The target is a DUF600 family protein from Prevotella.

Target sequence: MTIDEIYEVIANGVVACLSTEVWDKAVLYVQGDNTYVETTGIYECKGKTFNLNTHNIDTEVSFALMELHEITTAENSNQWNRATFTIFHDGNFNMEFQWDQELADEINSLS

Starting binder: QNNPPQRNRIYYDKDNNLVFSLGDDEFKLRLIPGVPDSKKIAKKVLRRFTKRMRGLSPEEREKELQEEQEEYEKLAQQ

Structure prediction before any mutation:
């Protein structure tokens, strides 16, 4: 998949987790790498925060995130094990990547 | 009510399983090691399963998972 196709899959999957047509923004919190993806999320409506229905998120989102990790960490230049995907009702979105050292240490202790 | 955040996980474990969430439950699809495209076949099977099974009881999901496990093994050996 291209990166644009990956983001389209993620965006569509996050919007599908909304149970309302009235919302301002939705946020997907990602933890993982190319073999493990864990997601939780929230959405905001008129200053109030609600849980996103990520229990039933399309598995295509999780596979797209694994592929994104492979693409973005190739060449070892942009390590991440957390990501924050934000989408607004108007269709604009962004992705921010983070490194959580405690998570990395926990994973290394399991291998 | 604001409940705890709903979590979804999908991952490959150390015993060659694809582990995935559906609601509050986790399921395993056993993979055959050393088969080319094994993970690709598993993804295809899982996509069919999770889309079709969201409305089923846990017992019905386990029965359908067994059938999908058999389908994965059939496709992986072709």
């Amino acid at each position: 998949m291209t990166i644009d196709e990956i983001y389209e899959v993620i965006a569509n999957g996050v919007v599908a987790c909304l149970s309302t047509e009235v919302w301002d923004k939705a946020v997907l919190y990602v933890q993982g790498d190319n073999t493990y993806v864990e997601t939780t999320g929230i959405y905001e409506c008129k200053g109030k925060t609600f849980n996103l229905n990520t229990h039933n998120i399309d598995t295509e989102v999780s596979f797209a995130l694994m592929e994104l990790h492979e693409i973005t960490t190739a060449e070892n230049s942009n390590q991440w094990n957390r990501a924050t995907f934000t989408i607004f009702h108007d269709g604009n979105f962004n992705m921010e990547f983070q490194w959580d050292q405690e998570l990395a240490d926990e994973i290394n202790s399991l291998s | 009510q604001n409940n705890p955040p709903q979590r979804n996980r999908i991952y490959y474990d150390k015993d060659n399983n694809l582990v995935f969430s559906l609601g509050d439950d986790e399921f395993k699809l056993r993979l055959i090691p050393g088969v080319p495209d094994s993970k690709k076949i598993a993804k295809k099977v899982l996509r069919r399963f999770t889309k079709r099974m969201r409305g089923l009881s846990p017992e019905e999901r386990e029965k359908e998972l067994q059938e999908e496990q058999e389908e994965y093994e059939k496709l992986a050996q072709q």

All structures and binding effects described here were computed, not measured.

The first mutant changed the binder's arginine 7 to asparagine and was a poorer predicted binder. Arg7 had lain against the target's Glu38 and Thr40, forming a salt bridge with Glu38. The shorter, neutral asparagine managed only a hydrogen bond to Glu38, so both reach and charge probably mattered.

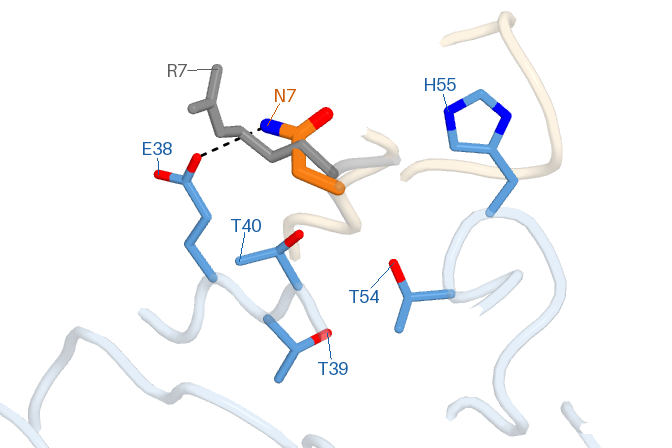
Arginine 7 to asparagine near Glu38 and Thr40, with the old side chain gray, the new one orange and target residues blue. The close-ups each come from a single predicted structure, whose polar contacts are dashed; the text counts only contacts that most of the models share.

Changing tyrosine 11 to leucine and lysine 51 to arginine was predicted to be very harmful. In the binder's first strand, Leu11 still touched the target's Tyr36, but without an aromatic ring, and binder Arg9 lost contact with that tyrosine. A new salt bridge from Arg51 to target Glu60 evidently did not compensate.

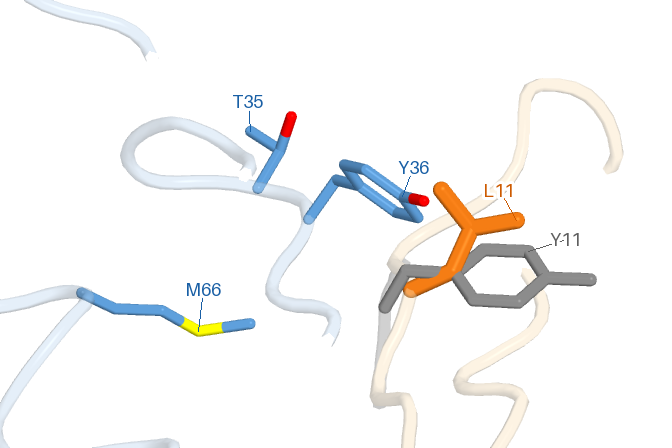
Tyrosine 11 to leucine, with target Thr35, Tyr36 and Met66.

Isoleucine 10 to valine, again with lysine 51 to arginine, gave a better predicted binder, and both changes were kept. Valine preserved the backbone pairing with target Val37 and the contact with Ser62, while trading Phe63 for Met66. Arg51 made no lasting contact. Neither change can be credited alone, but arginine's presence here suggests Leu11 was the previous mutant's problem.

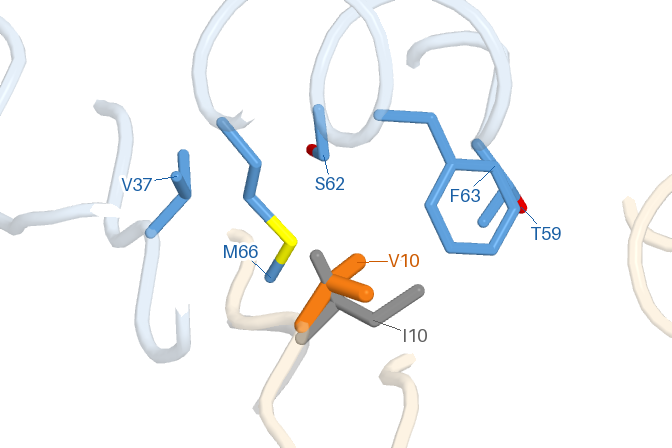
Isoleucine 10 to valine, with target Val37, Ser62, Phe63 and Met66.

With glycine 23 changed to methionine, the design was predicted to bind much worse. This loop glycine had only grazed the target's His55, and the mutant could not be placed reliably on the target. The loop may need glycine's backbone freedom, or lack room for a side chain.

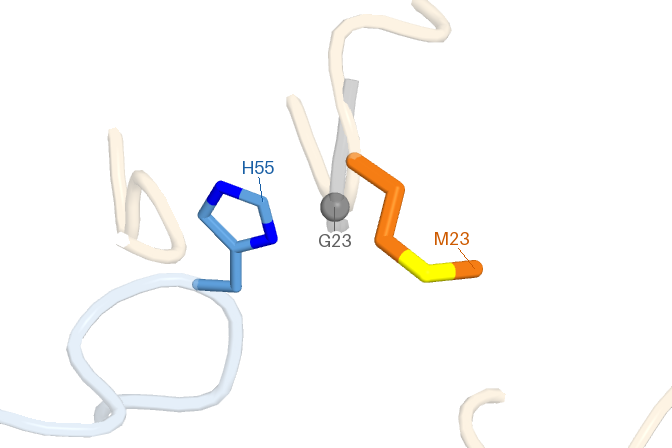
Glycine 23 to methionine, laid onto the earlier design's pose beside target His55.

Proline 4 to glutamate plus tyrosine 11 to glutamine was predicted to be harmful. Glu4 retained the backbone hydrogen bond to target Asn51, and Gln11 still met Tyr36, though binder Arg7 lost some packing with Glu38. This was another setback involving the ring at position 11, but the pair did not isolate it.

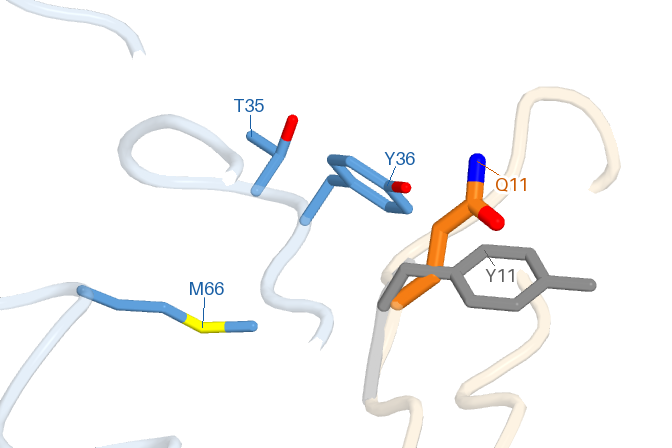
Tyrosine 11 to glutamine, with target Thr35, Tyr36 and Met66.

Arginine 9 to lysine with leucine 18 to phenylalanine made a poorer predicted binder. Lys9 stayed against target Glu38 but lost Tyr36, perhaps because it lacks arginine's flat guanidinium group. Phe18, in the second strand, reached Met66 as well as Phe63. Either change could have been responsible.

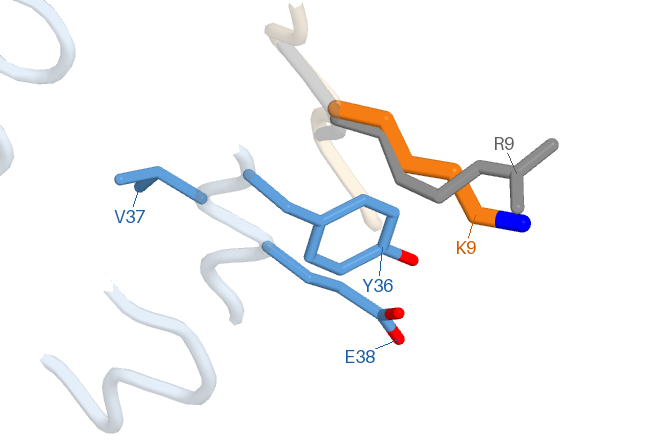
Arginine 9 to lysine, with target Tyr36, Val37 and Glu38.

Glutamine 6 to lysine was predicted to be harmless, but offered no gain and was not kept. Lysine lost the contact with target Asn53, stayed against His55 and hydrogen-bonded to Thr54 through its backbone. This loop position seemed to tolerate another long, polar side chain.

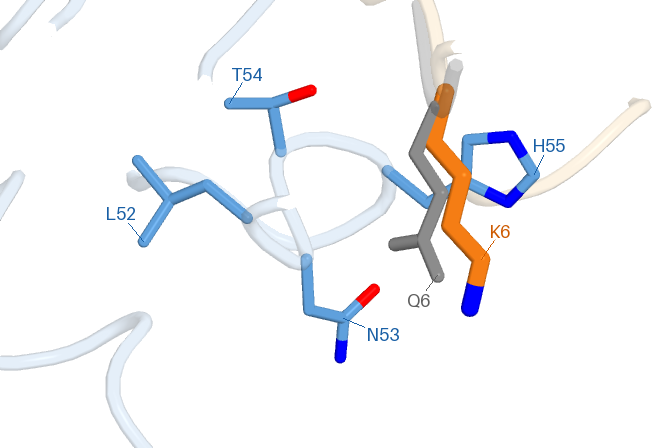
Glutamine 6 to lysine, with target Asn53, Thr54 and His55.

Changing tyrosine 12 to serine produced a far poorer predicted binder. The backbone still paired with target Thr35, but the ring's packing against Thr35 and Met66 was gone. Strand pairing apparently needed the support of a large side chain here.

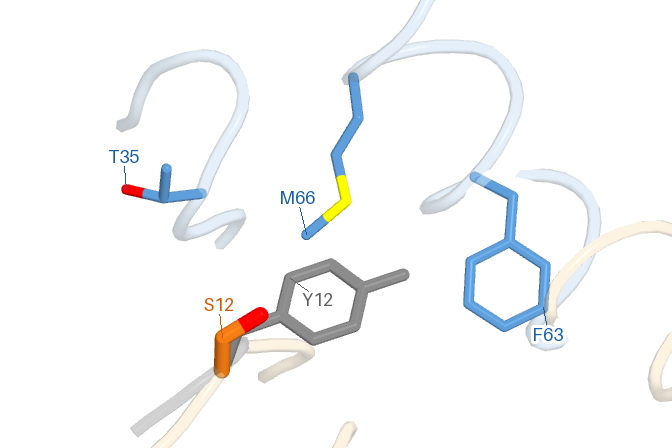
Tyrosine 12 to serine, with target Thr35, Phe63 and Met66.

The combination of asparagine 8 to leucine and tyrosine 12 to phenylalanine was predicted to bind about as well as the best design so far, and was not adopted. Phe12 reproduced the tyrosine's contacts, suggesting that the ring mattered more than the hydroxyl. Leu8 remained paired with target Thr39 but gave up contacts with Thr54, His55 and Ile57. Gains elsewhere, including a salt bridge from binder Arg51 to target Asp58, may have offset that.

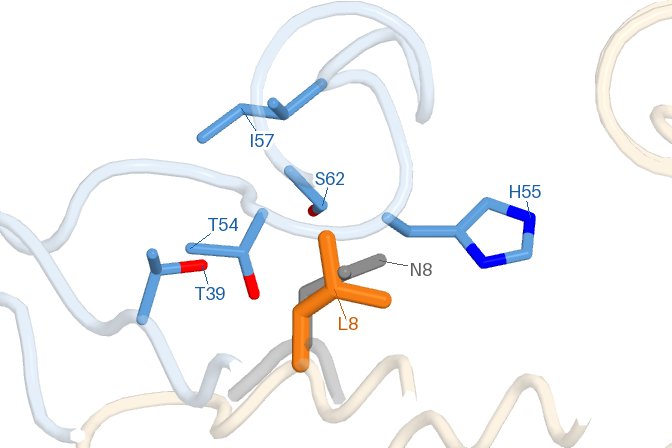
Asparagine 8 to leucine, with target Thr39, Thr54, His55 and Ile57.

Arginine 47 to isoleucine was predicted to be helpful and was carried forward. In the best design so far, this arginine in the first helix had no persistent target contact. Isoleucine settled against the target's Glu60 and Phe63, while binder Leu46 regained Phe63 and Thr50 hydrogen-bonded to target Thr59. A compact hydrophobic group probably seated the helix better than a flexible, charged one.

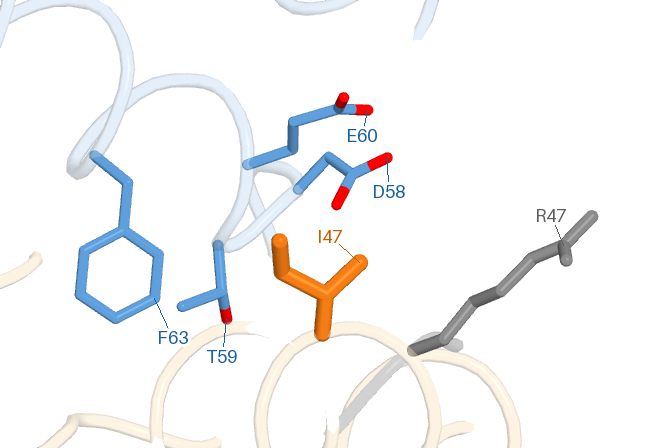
Arginine 47 to isoleucine, with target Thr59, Glu60 and Phe63.

Proline 4 to glutamate, this time alone, yielded a better predicted binder and was also kept. Its backbone bond to target Asn51 was unchanged, and other contacts were both gained and lost, so they offer no clear explanation. The result did cast more suspicion on Gln11 in the earlier pairing.

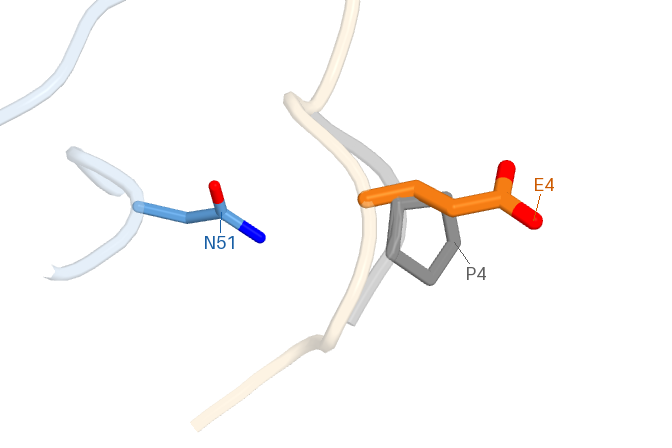
Proline 4 to glutamate, with target Asn51.

When lysine 43 was changed to leucine, the mutant was predicted to bind much worse. Both residues touched target Phe63, so the local contacts do not account for the drop. Lysine's charge or flexibility may have suited that ring better. Elsewhere, binder Phe20 and Leu22 lost contact with target Thr59 and His55, respectively.

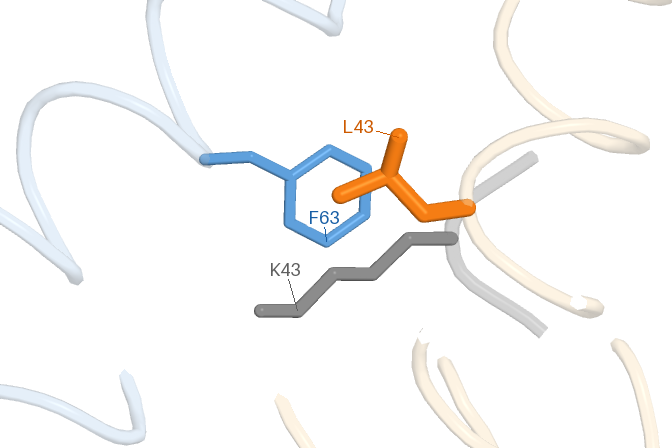
Lysine 43 to leucine, with target Phe63.

Phenylalanine 27 to tyrosine together with threonine 50 to valine was predicted to be neutral, and neither was retained. Position 27 made no regular target contact in either form. Val50 lost the hydrogen bond to target Thr59 but still rested against it, and binder Ile47 now reached Thr59 too. That hydrogen bond appeared dispensable in this combination.

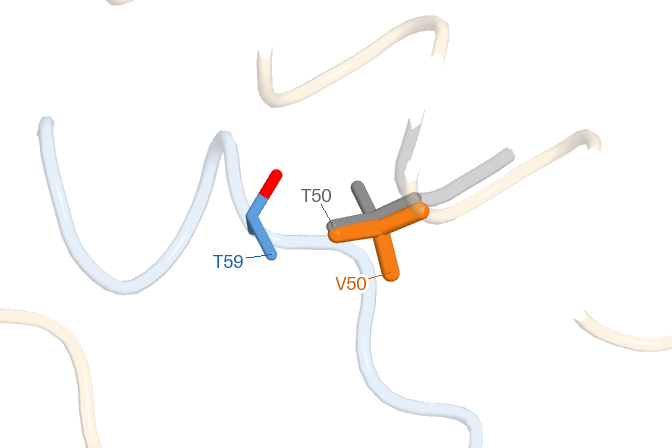
Threonine 50 to valine, with target Thr59.

Valine 10 to glutamine with tyrosine 12 to threonine was predicted to be very harmful. Gln10 kept valine's contacts but put a polar amide beside the target's hydrophobic Phe63 and Met66. Thr12 lost Met66 and the backbone pairing with Thr35, which it now only brushed. The serine mutant suggests that losing the ring could have been enough, leaving glutamine's share uncertain.

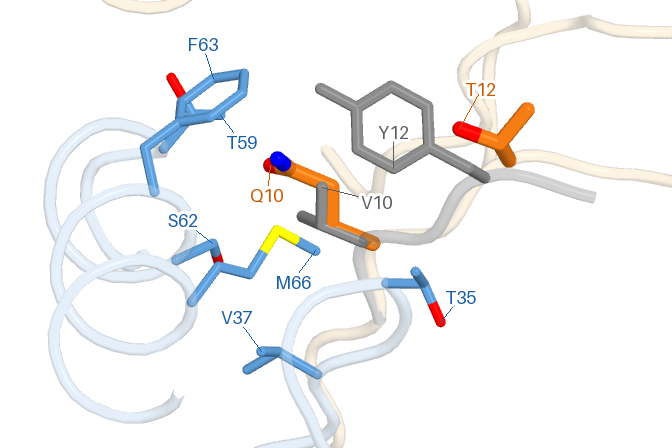
Valine 10 to glutamine and tyrosine 12 to threonine, with target Thr35, Val37, Phe63 and Met66.

Changing glutamine 6 to alanine and isoleucine 47 to glutamine gave a much poorer predicted binder. Ala6 preserved the contacts with target Thr54 and His55. Gln47 gained a hydrogen bond to Glu60 but no longer touched Phe63. That fits a preference for hydrophobic packing at position 47, although alanine may have contributed.

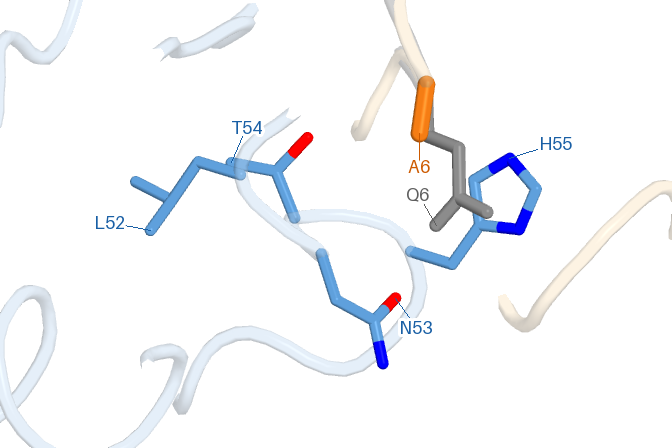
Glutamine 6 to alanine, with target Asn53, Thr54 and His55.

The mutant carrying glutamate 4 to leucine and arginine 51 to isoleucine was predicted to bind far worse. Leu4 maintained the backbone bond to target Asn51. In the best design so far, binder Arg51 formed salt bridges with the target's Asp58 and Glu60, and isoleucine made no stable contact in their place. Losing that charge pairing is a plausible cause, though the changes were not separated.

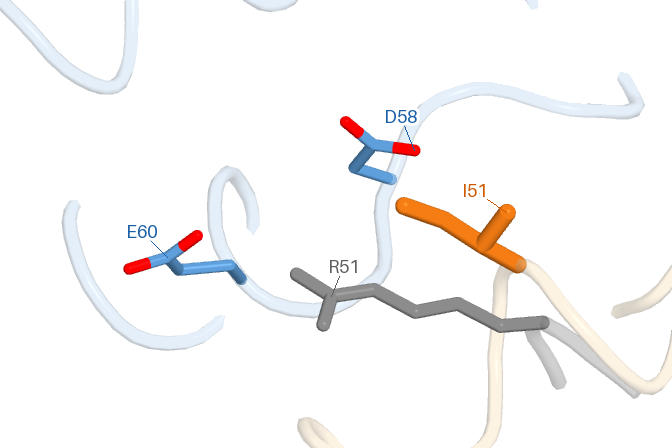
Arginine 51 to isoleucine, with target Asp58 and Glu60.

Aspartate 25 to histidine plus glutamate 70 to lysine made a better predicted binder, and both were kept. Neither position, in the third strand and second helix respectively, held a target contact before or after. Removing negative charge may have suited this acidic target, but the contacts do not establish a reason.

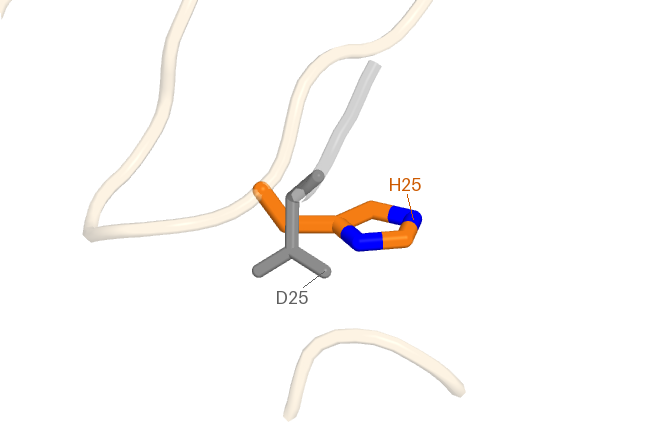
Aspartate 25 to histidine, with no target residue close enough to be drawn.

Serine 21 to threonine was predicted to make essentially no difference and was not kept. Both side chains, in the second strand, only skimmed the target's His55, so the extra methyl group seemed to have little to engage.

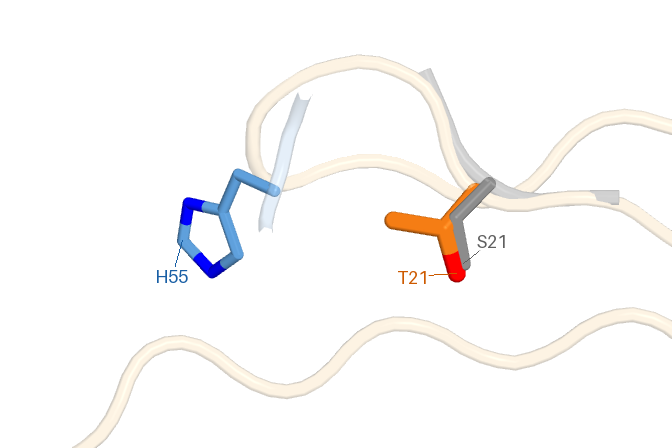
Serine 21 to threonine, with target His55.

The best design overall combined proline 4 to glutamate, isoleucine 10 to valine, aspartate 25 to histidine, arginine 47 to isoleucine, lysine 51 to arginine and glutamate 70 to lysine. It was predicted to bind far better than the start, with a confidently modelled interface.

Final binder: QNNEPQRNRVYYDKDNNLVFSLGDHEFKLRLIPGVPDSKKIAKKVLIRFTRRMRGLSPEEREKELQEEQKEYEKLAQQ

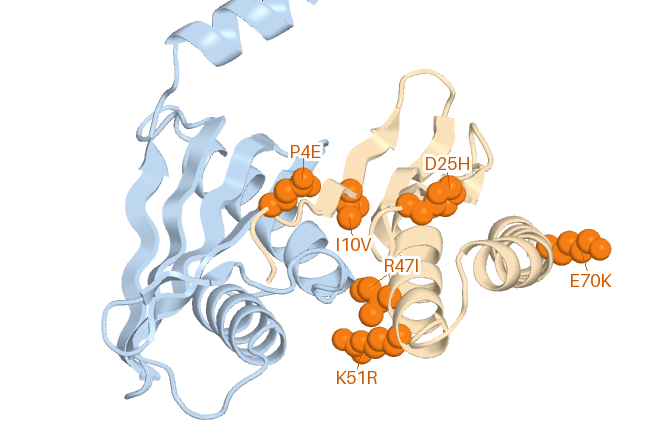
The whole final complex, with the target pale blue, the binder pale orange and side chains that differ from the start as orange spheres.

For this target, the predictions favored a binder strand whose positions 8, 10 and 12 paired with the target's Thr39, Val37 and Thr35. Along that stretch, they favored Arg7 for target Glu38, an aromatic ring at 12 for Thr35 and Met66, and, less certainly, Arg9 and Tyr11 for Tyr36 and a small hydrophobic residue at 10. From the binder's helix, they favored Lys43 and hydrophobic Ile47 against target Phe63, with Arg51 facing the acidic Asp58 and Glu60. Away from those contacts, Glu4 was preferred to proline, as was the His25 and Lys70 pair to the original acidic residues.

The predictions argued against small polar residues at 12, a short neutral residue at 7, leucine at 43 and a bulky replacement for Gly23. On the weaker evidence of paired changes, they also argued against removing the ring at 11, the hydrophobic group at 47 or the positive charge at 51.